The binding site on this target, ribosomal RNA small subunit methyltransferase D from Hahella, poses a mixed chemical problem. A proline-rich loop and part of a helix offer nonpolar surface and exposed backbone, while glutamates and an arginine lie nearby. An antibody Fv must cover the one while accommodating the other. All structures and outcomes here are computed, and none has been measured.

Target sequence: MRHKGKSAPELGQLRIIGGSHRGRKLTFPALDGVRPTPDRVRETLFNWLMPIFPGPRCLDVFCGSGALGLEALSRGAADVTFIDQSPVIASHLKSQIQLLRADNASVASADALSWLRAASPNKPWEVVFLDPPFRKEFLAPALQILAERRLLAANAYVYIEAEVELNPLPLPPGWAISRHKTAGQVQYALCLVRQPD

Starting Fv: VH: QVQLQQSDAELVKPGASVKISCKASGYLFTGYAIHWAKQKPEQGLEWIGYINPSNGETKYNEKFKGKATLTADKSSSTAYMQLNSLTSEDSAVYFCKRVLGAHWGQGTTLTVSS VL: DIQMTQSPASLSVSVGETVTITCRASENIGSKLAWYQQKQGKSPQLLVYAASKLEDGVPSRFSGSGSGTQYSLKINSLQSEDFGSYYCQHNYGGPWTFGGGTRLEIK

Modelled complex:
């Protein structure tokens, strides 16, 4: 069995499906646990989000390959913030954003829950992507922080990827599933956040 | 460590009601639904329902609608199941279980005796 | 409601034998199935989730398989601590029904 060193990880590929960078091929570190959302799932998600693009401010939490946030950039997000704990992932994603010549994206190399607890955005996020590592108990705390700290715009959307065994999803009060799909052992949910006036 | 601690065994008369508790610790209580199951000695496990403590949502097995009522108290991290109009058919061990993973309460034995 | 038909209802076997328990769902549940072990007087314990994935700490002599409507739990080289009852449960959508159970007894 070969041990892969940290200085030169193998690269996976992903492709931008739509928007201004349609067809552009990008790369990501092929580390254990980095799993880009499949092309057809990403296409379905952005068809669901079509009525609110272009223009939303987006957050890609536990971003991994960055496939979701990169697609949002191409589809005309006002800005995208990417968060991942891995410095290797964060650094590589920055290089991919530079290849797209995007000046409305930022990448944080940080623990996602700590970052969310400390966040003080000038403007609330309108679309949030949550694809945490499965069975690590990250999803529920992330949802709670987003709801309690008032980080989200009125009628924001939160997209969740989770293991199918997490049923029901731990949605905060007033949030509703707008769209839901399963494929294999993964569930994909688009949730509408309802805020008081 | 995730723990679900259920209330002690109950001995009650027919027609009474009982409220069984399930106190959670070691995790974010609002993050996971609590499911309830019934097991009679000569029978297998029956799913009763769940409560989602994050928003109060419940779902019941049709067989248990009207028999069981599920609630949760966020401040004490405790889920409850009330059983009404008890008969001898309600004598069983009742378990709570957290969704996702292998976390069950120890069981609460209910004996309904005339 | 999805019905789970589990067989056999009981089985007498010796230590070292290989055992297969089956569970049939009344409709396709997409491998959204768990297997539990329950020892006398104890709570059930998760063995397998997602039809084939072993819960952490479960011995590798346990394995799950199947898809669609047909699922199996296999125990290779049975040990004395494996005797007890076994249940399947689907988690496709509520109600989350259990199979009728299999009592595994020492021969």
């Amino acid at each position: 069995m070969r041990h892969k060193g940290k200085s030169a990880p193998e690269l996976g590929q992903l492709r931008i499906i739509g928007g201004s960078h349609r067809g552009r091929k990008l790369t990501f570190p092929a580390l254990d646990g980095v799993r880009p959302t499949p092309d057809r799932v990403r296409e379905t998600l952005f068809n669901w989000l079509m009525p609110i693009f272009p223009g939303p401010r987006c957050l890609d939490v536990f971003c991994g390959s960055g496939a979701l946030g990169l697609e949002a950039l191409s589809r005309g997000a006002a800005d995208v913030t990417f968060i991942d704990q891995s410095p290797v992932i964060a650094s590589h994603l920055k290089s991919q954003i530079q290849l797209l010549r995007a000046d409305n994206a930022s990448v944080a190399s940080a623990d996602a829950l700590s970052w969310l607890r400390a966040a003080s955005p000038n403007k609330p996020w309108e679309v949030v992507f949550l694809d945490p590592p499965f069975r690590k108990e990250f999803l529920a705390p992330a949802l709670q922080i987003l709801a309690e700290r008032r980080l989200l715009a009125a009628n924001a959307y939160v997209y969740i990827e989770a293991e199918v065994e997490l049923n029901p999803l731990p949605l905060p009060p007033g949030w509703a599933i707008s769209r839901h799909k399963t494929a294999g052992q993964v569930q994909y949910a688009l949730c509408l956040v309802r805020q008081p006036d | 460590q995730v723990q679900l601690q259920q209330s002690d065994a109950e001995l009650v008369k027919p027609g009474a009601s009982v409220k069984i508790s399930c106190k959670a610790s070691g995790y974010l209580f609002t993050g996971y639904a609590i499911h309830w199951a019934k097991q009679k000695p000569e029978q297998g496990l029956e799913w009763i329902g769940y409560i989602n403590p994050s928003n109060g949502e419940t779902k019941y097995n049709e067989k248990f609608k009207g028999k069981a009522t599920l609630t949760a108290d966020k401040s004490s991290s405790t889920a409850y199941m009330q059983l009404n109009s008890l008969t001898s058919e309600d004598s069983a061990v009742y378990f709570c279980k957290r969704v996702l993973g292998a976390h069950w309460g120890q069981g609460t034995t209910l004996t309904v005796s005339s | 409601d999805i019905q789970m038909t589990q067989s056999p209802a009981s089985l007498s076997v010796s230590v070292g034998e290989t055992v297969t328990i089956t569970c049939r769902a009344s409709e396709n549940i997409g491998s959204k199935l768990a297997w539990y072990q329950q020892k006398q007087g104890k709570s059930p314990q998760l063995l397998v989730y997602a039809a084939s994935k072993l819960e952490d700490g479960v011995p590798s002599r346990f394995s799950g398989s199947g898809s669609g409507t047909q699922y199996s739990l296999k125990i290779n080289s049975l040990q004395s601590e494996d005797f007890g009852s076994y249940y399947c449960q689907h988690n496709y959508g509520g109600p989350w029904t259990f199979g009728g159970g299999t009592r595994l007894e020492i021969k």

H: and L: mark the binder's heavy and light chains, each numbered sequentially, and unprefixed residues belong to the target. Each variant is built on, and compared with, the reference: the best design so far.

## Variant 1: charge in CDR-L1

Problem: L:K32 rests against V164 and T182. What does L:K32->D do?

Solution: Predicted affinity falls sharply, and the model finds no reliable binding mode. Aspartate probably lacks the reach of lysine's hydrocarbon stem, and it brings negative charge near E163 and E165.

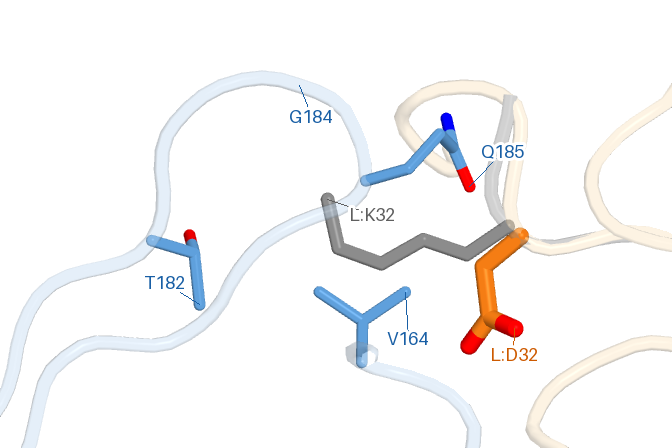
L:K32->D beside V164, T182, G184 and Q185, with the old side chain gray, the new one orange and target residues blue. Each close-up shows one of several predicted models, with close polar atoms joined by dashes; only those that persist from model to model count as bonds in the text.

## Variant 2: the periphery

Problem: H:Y27 only grazes E137, as H:E57 does P168. How do H:Y27->F and H:E57->Y fare together?

Solution: The pair badly underperforms in silico, with no dependable placement. Such faint contacts do not explain the loss, and neither mutation can be singled out.

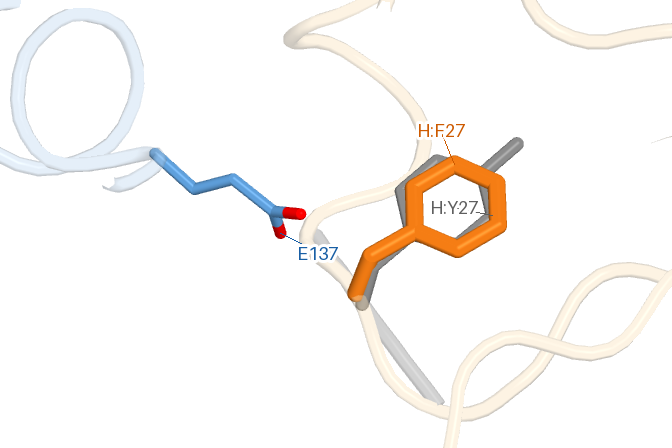
H:Y27->F near E137.

## Variant 3: charge in CDR-H3

Problem: H:R98 forms a salt bridge with E137. What follows from H:R98->Q?

Solution: The variant is far less likely to bind, by the model, and its orientation is uncertain. Glutamine may be a poor compromise, keeping polar bulk without the charge pairing. This alone does not show that the bridge is essential.

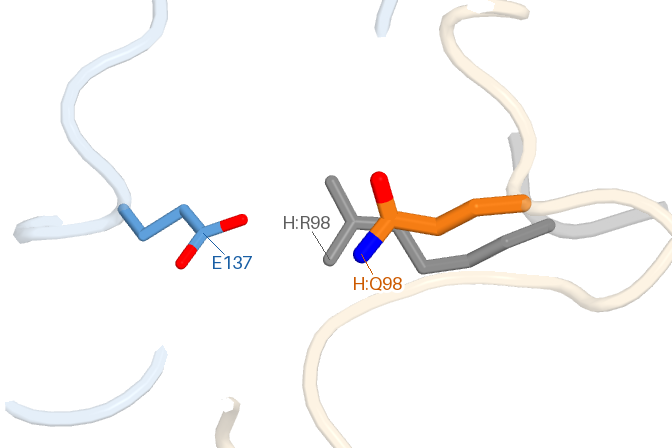
H:R98->Q beside E137.

## Variant 4: facing the helix

Problem: H:L28, in CDR-H1, lies on A140, P141 and Q144. What is the effect of H:L28->F?

Solution: Predicted affinity rises, and H:F28 joins the reference. The ring meets the same residues, while L:W96 eases away from N167. A broad aromatic face plausibly covers the alanine and proline better than leucine does.

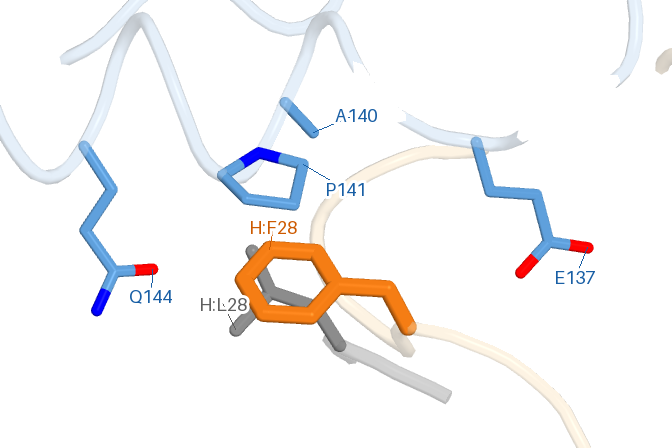
H:L28->F with E137, A140, P141 and Q144.

## Variant 5: a CDR-H1 tyrosine

Problem: H:Y32 leans on E137 and L166. How does H:Y32->D compare?

Solution: This mutation is expected to reduce affinity greatly, and no convincing complex emerges. Aspartate likely both uncovers L166 and repels E137.

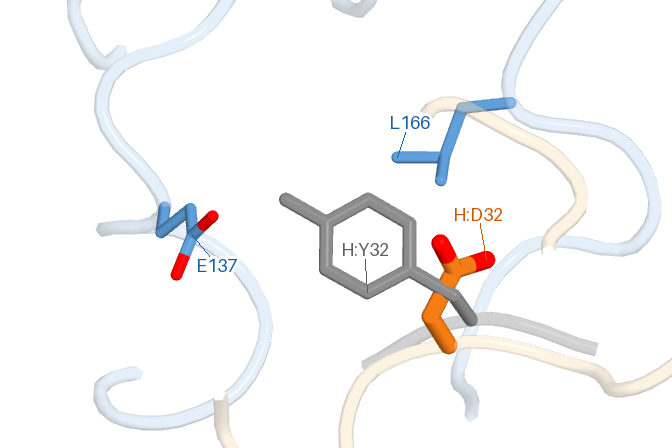
H:Y32->D near E137 and L166, with the variant overlaid on the earlier design's pose.

## Variant 6: a CDR-H2 tyrosine

Problem: H:Y50 sits against P168. What happens with H:Y50->L?

Solution: The variant underperforms in silico. Leucine still reaches P168, so the contacts alone give no explanation. An aromatic face often pairs well with proline, and that may offer an advantage in this particular background.

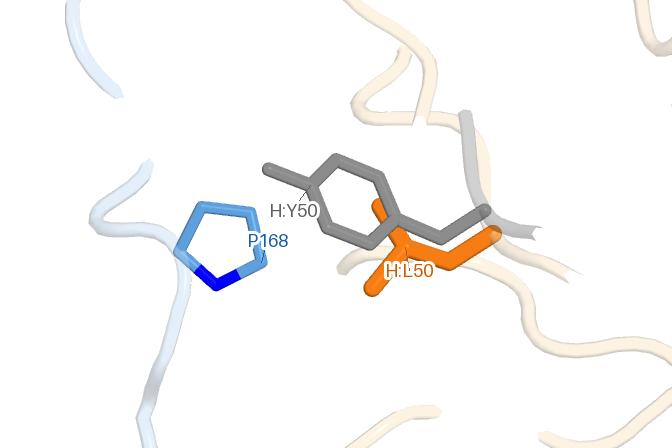
H:Y50->L at P168.

## Variant 7: tyrosines on both chains

Problem: H:Y32 contacts E137 and L166, and the framework residue L:Y49 contacts R135. What comes of H:Y32->L with L:Y49->L?

Solution: Predicted affinity falls. H:L32 keeps E137 but loses L166, and L:L49 shifts from R135 to E165. The leucines seem too short to replace the rings, leaving grease beside acidic groups, though either mutation could be responsible.

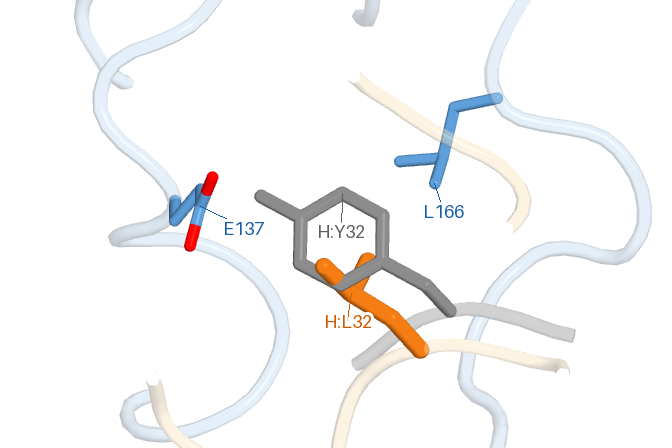
H:Y32->L with E137 and L166.

## Variant 8: CDR-H2 and CDR-H3

Problem: H:S54 touches P170 and hydrogen-bonds to the backbone of P170 and L171. H:L100 nestles among R135, E163 and L166. How does the model judge H:S54->N plus H:L100->Y?

Solution: Binding becomes much less likely, by the model, which cannot place the Fv reliably. Tyrosine might crowd the space around H:L100, or asparagine might suit the prolines poorly. The two effects cannot be separated.

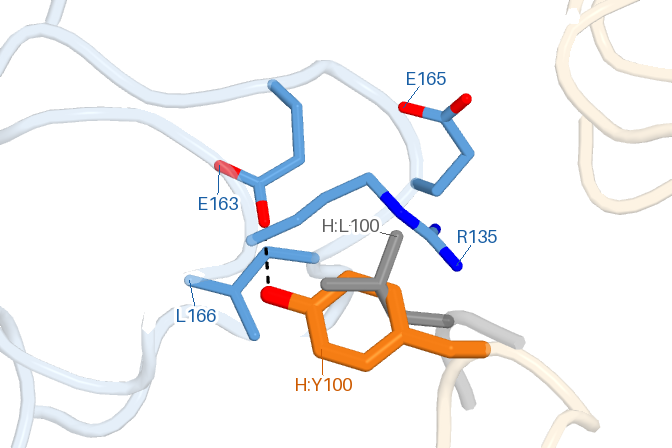
H:L100->Y among R135, E163, E165 and L166.

## Variant 9: charges in CDR-H1

Problem: H:F28 covers A140, P141 and Q144, and H:A33 abuts P168. What do H:F28->R and H:A33->D do together?

Solution: They are expected to reduce affinity severely, and no trustworthy arrangement appears. Both put charge against largely nonpolar surface, where shedding water is probably costly. Their separate shares are unknown.

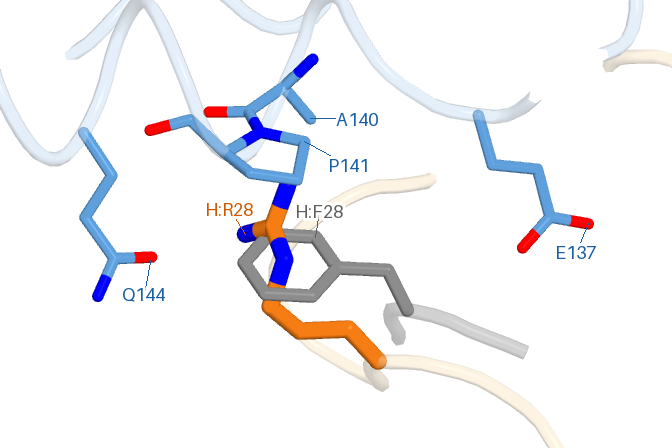
H:F28->R near E137, A140, P141 and Q144, with the variant overlaid on the earlier design's pose.

## Variant 10: one more carbon each

Problem: H:S54 bonds to the backbone at P170 and L171, while L:N91 just brushes E165 and N167. What results from H:S54->T with L:N91->Q?

Solution: The variant underperforms heavily in silico and has no well-defined binding mode. Threonine's branch or glutamine's extra length could misplace a polar group near the target loop, but neither is tested alone.

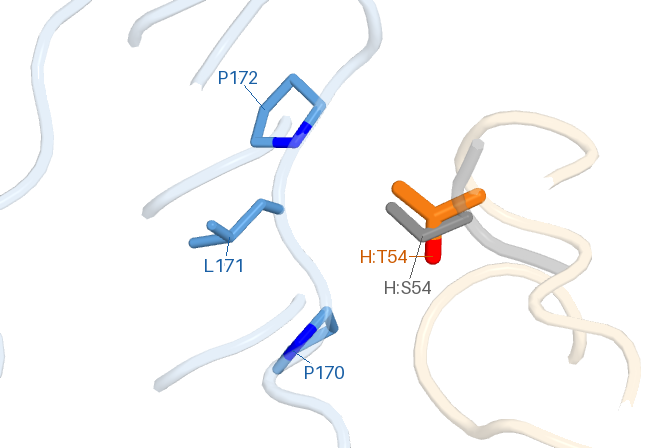
H:S54->T beside P170, L171 and P172.

## Variant 11: methionine in CDR-H2

Problem: H:S54 lies against P170 and makes backbone hydrogen bonds there and at L171. What does H:S54->M do by itself?

Solution: It outperforms the reference in silico and is carried forward. Methionine gives up those bonds and touches both A140 and P170, while H:T30 gains a hydrogen bond to Q144. A long, flexible nonpolar chain apparently spans helix and loop as serine, asparagine and threonine cannot.

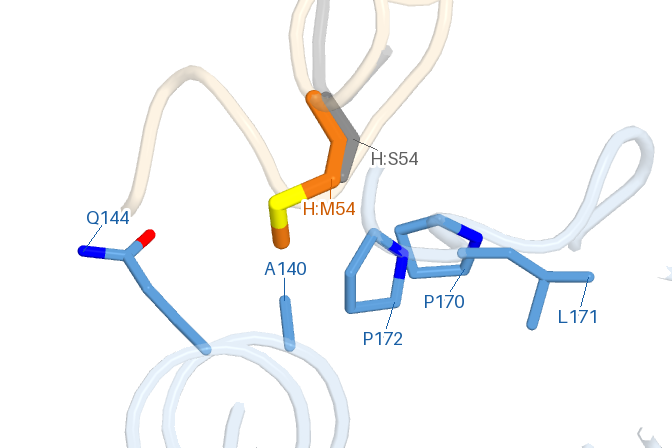
H:S54->M among A140, Q144, P170, L171 and P172.

## Variant 12: both CDR3 loops

Problem: H:R98 pairs with E137, and L:W96 now scarcely meets N167. How do H:R98->G and L:W96->H fare?

Solution: The pair is expected to enhance affinity, and both mutations enter the reference. H:G98 has no lasting target contact, and L:H96 still only skims N167. Elsewhere, L:N91 gains a hydrogen bond to the E165 backbone, and H:L100 leaves E163.

The salt bridge is therefore dispensable in this setting. Smaller residues may let the loops resettle in a way that H:R98->Q did not, but neither mutation can take the credit alone.

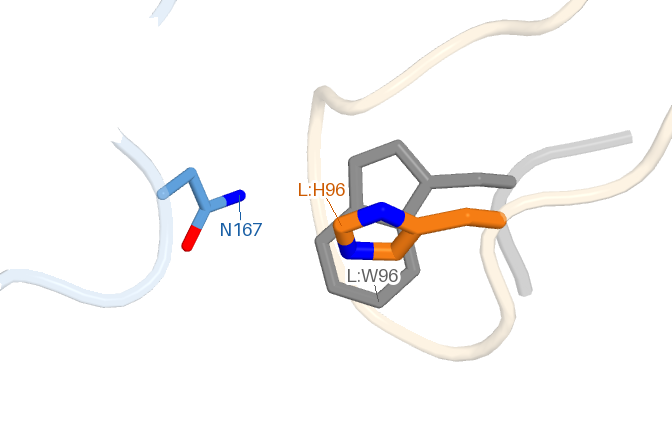
L:W96->H near N167.

## Variant 13: a CDR-H2 asparagine

Problem: H:N52 touches P168 and hydrogen-bonds to the L169 backbone. What is the outcome of H:N52->V?

Solution: Predicted affinity drops steeply, with no credible complex. Valine cannot make the bond, so it probably leaves a polar backbone group covered and unpaired.

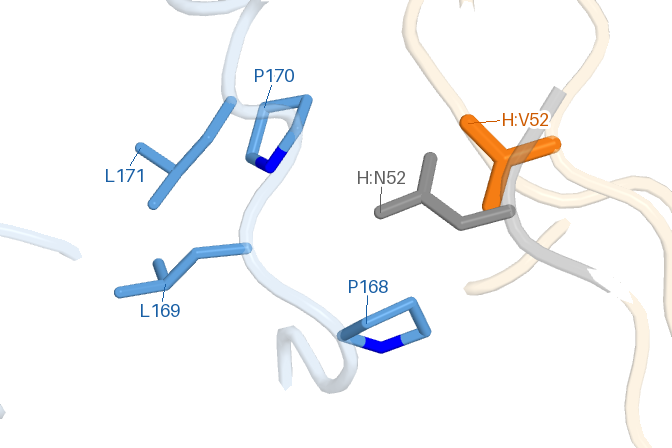
H:N52->V beside P168, L169, P170 and L171.

## Variant 14: CDR-H2 and CDR-L3

Problem: H:Y50 rests on P168, and L:Y92 has only a glancing contact with N167. What happens with H:Y50->L plus L:Y92->S?

Solution: Predicted affinity is essentially unchanged, and the reference stands. Both positions keep their contacts, while H:F28 loses touch with Q144. The earlier cost of H:Y50->L may depend on the background, or L:Y92->S may offset it.

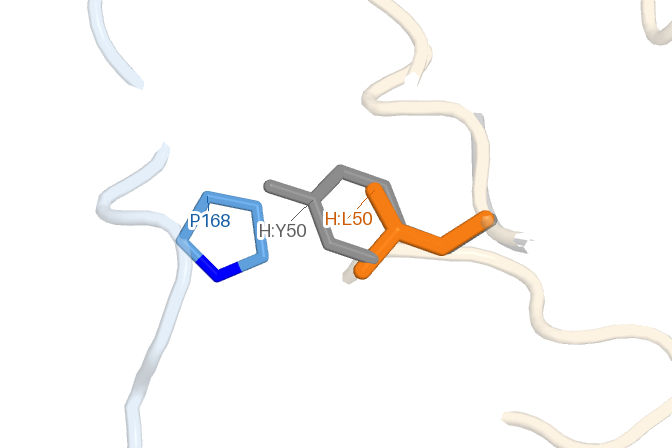
H:Y50->L against P168.

## The resulting design

The best design is variant 12, which carries H:L28->F, H:S54->M, H:R98->G and L:W96->H. It far outperforms the starting Fv in silico, and the model is confident of its interface.

Final Fv: VH: QVQLQQSDAELVKPGASVKISCKASGYFFTGYAIHWAKQKPEQGLEWIGYINPMNGETKYNEKFKGKATLTADKSSSTAYMQLNSLTSEDSAVYFCKGVLGAHWGQGTTLTVSS VL: DIQMTQSPASLSVSVGETVTITCRASENIGSKLAWYQQKQGKSPQLLVYAASKLEDGVPSRFSGSGSGTQYSLKINSLQSEDFGSYYCQHNYGGPHTFGGGTRLEIK

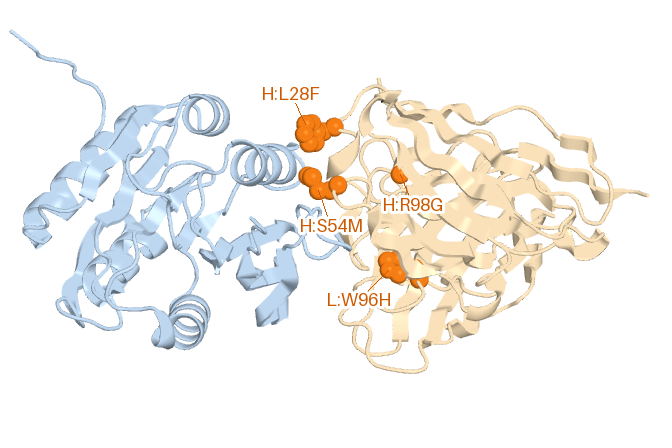
The whole final complex, with the target pale blue, the binder pale orange and side chains that differ from the start as orange spheres.

## What this target wants

The predictions favor generous nonpolar cover over the helix and neighboring prolines. Aromatic H:F28 lies on A140, P141 and Q144, and flexible H:M54 reaches from the helix to P170, L171 and P172. H:Y32 and H:L100 cover L166. Small H:A33 and H:Y50 meet P168, although leucine can serve at H:50 in one setting.

They also favor polar partners along the loop's backbone: H:N52 for L169, H:N55 for L171 and L:N91 for E165 and N167. Of these, only H:N52 is tested alone. In the final model, H:T30 bonds to Q144, L:K32 lies along V164, and L:Y49 and L:E55 meet R135 through packing and a salt bridge, respectively. Glycine at H:98 is favored together with histidine at L:96, even without a bridge to E137.

The model argues against aspartate at L:32 or H:32, valine at H:52, glutamine at H:98 and the combination of charges at H:28 and H:33. It also disfavors asparagine or threonine at H:54 when paired, respectively, with a larger residue at H:100 or L:91, so even modest-looking combinations deserve caution along this loop.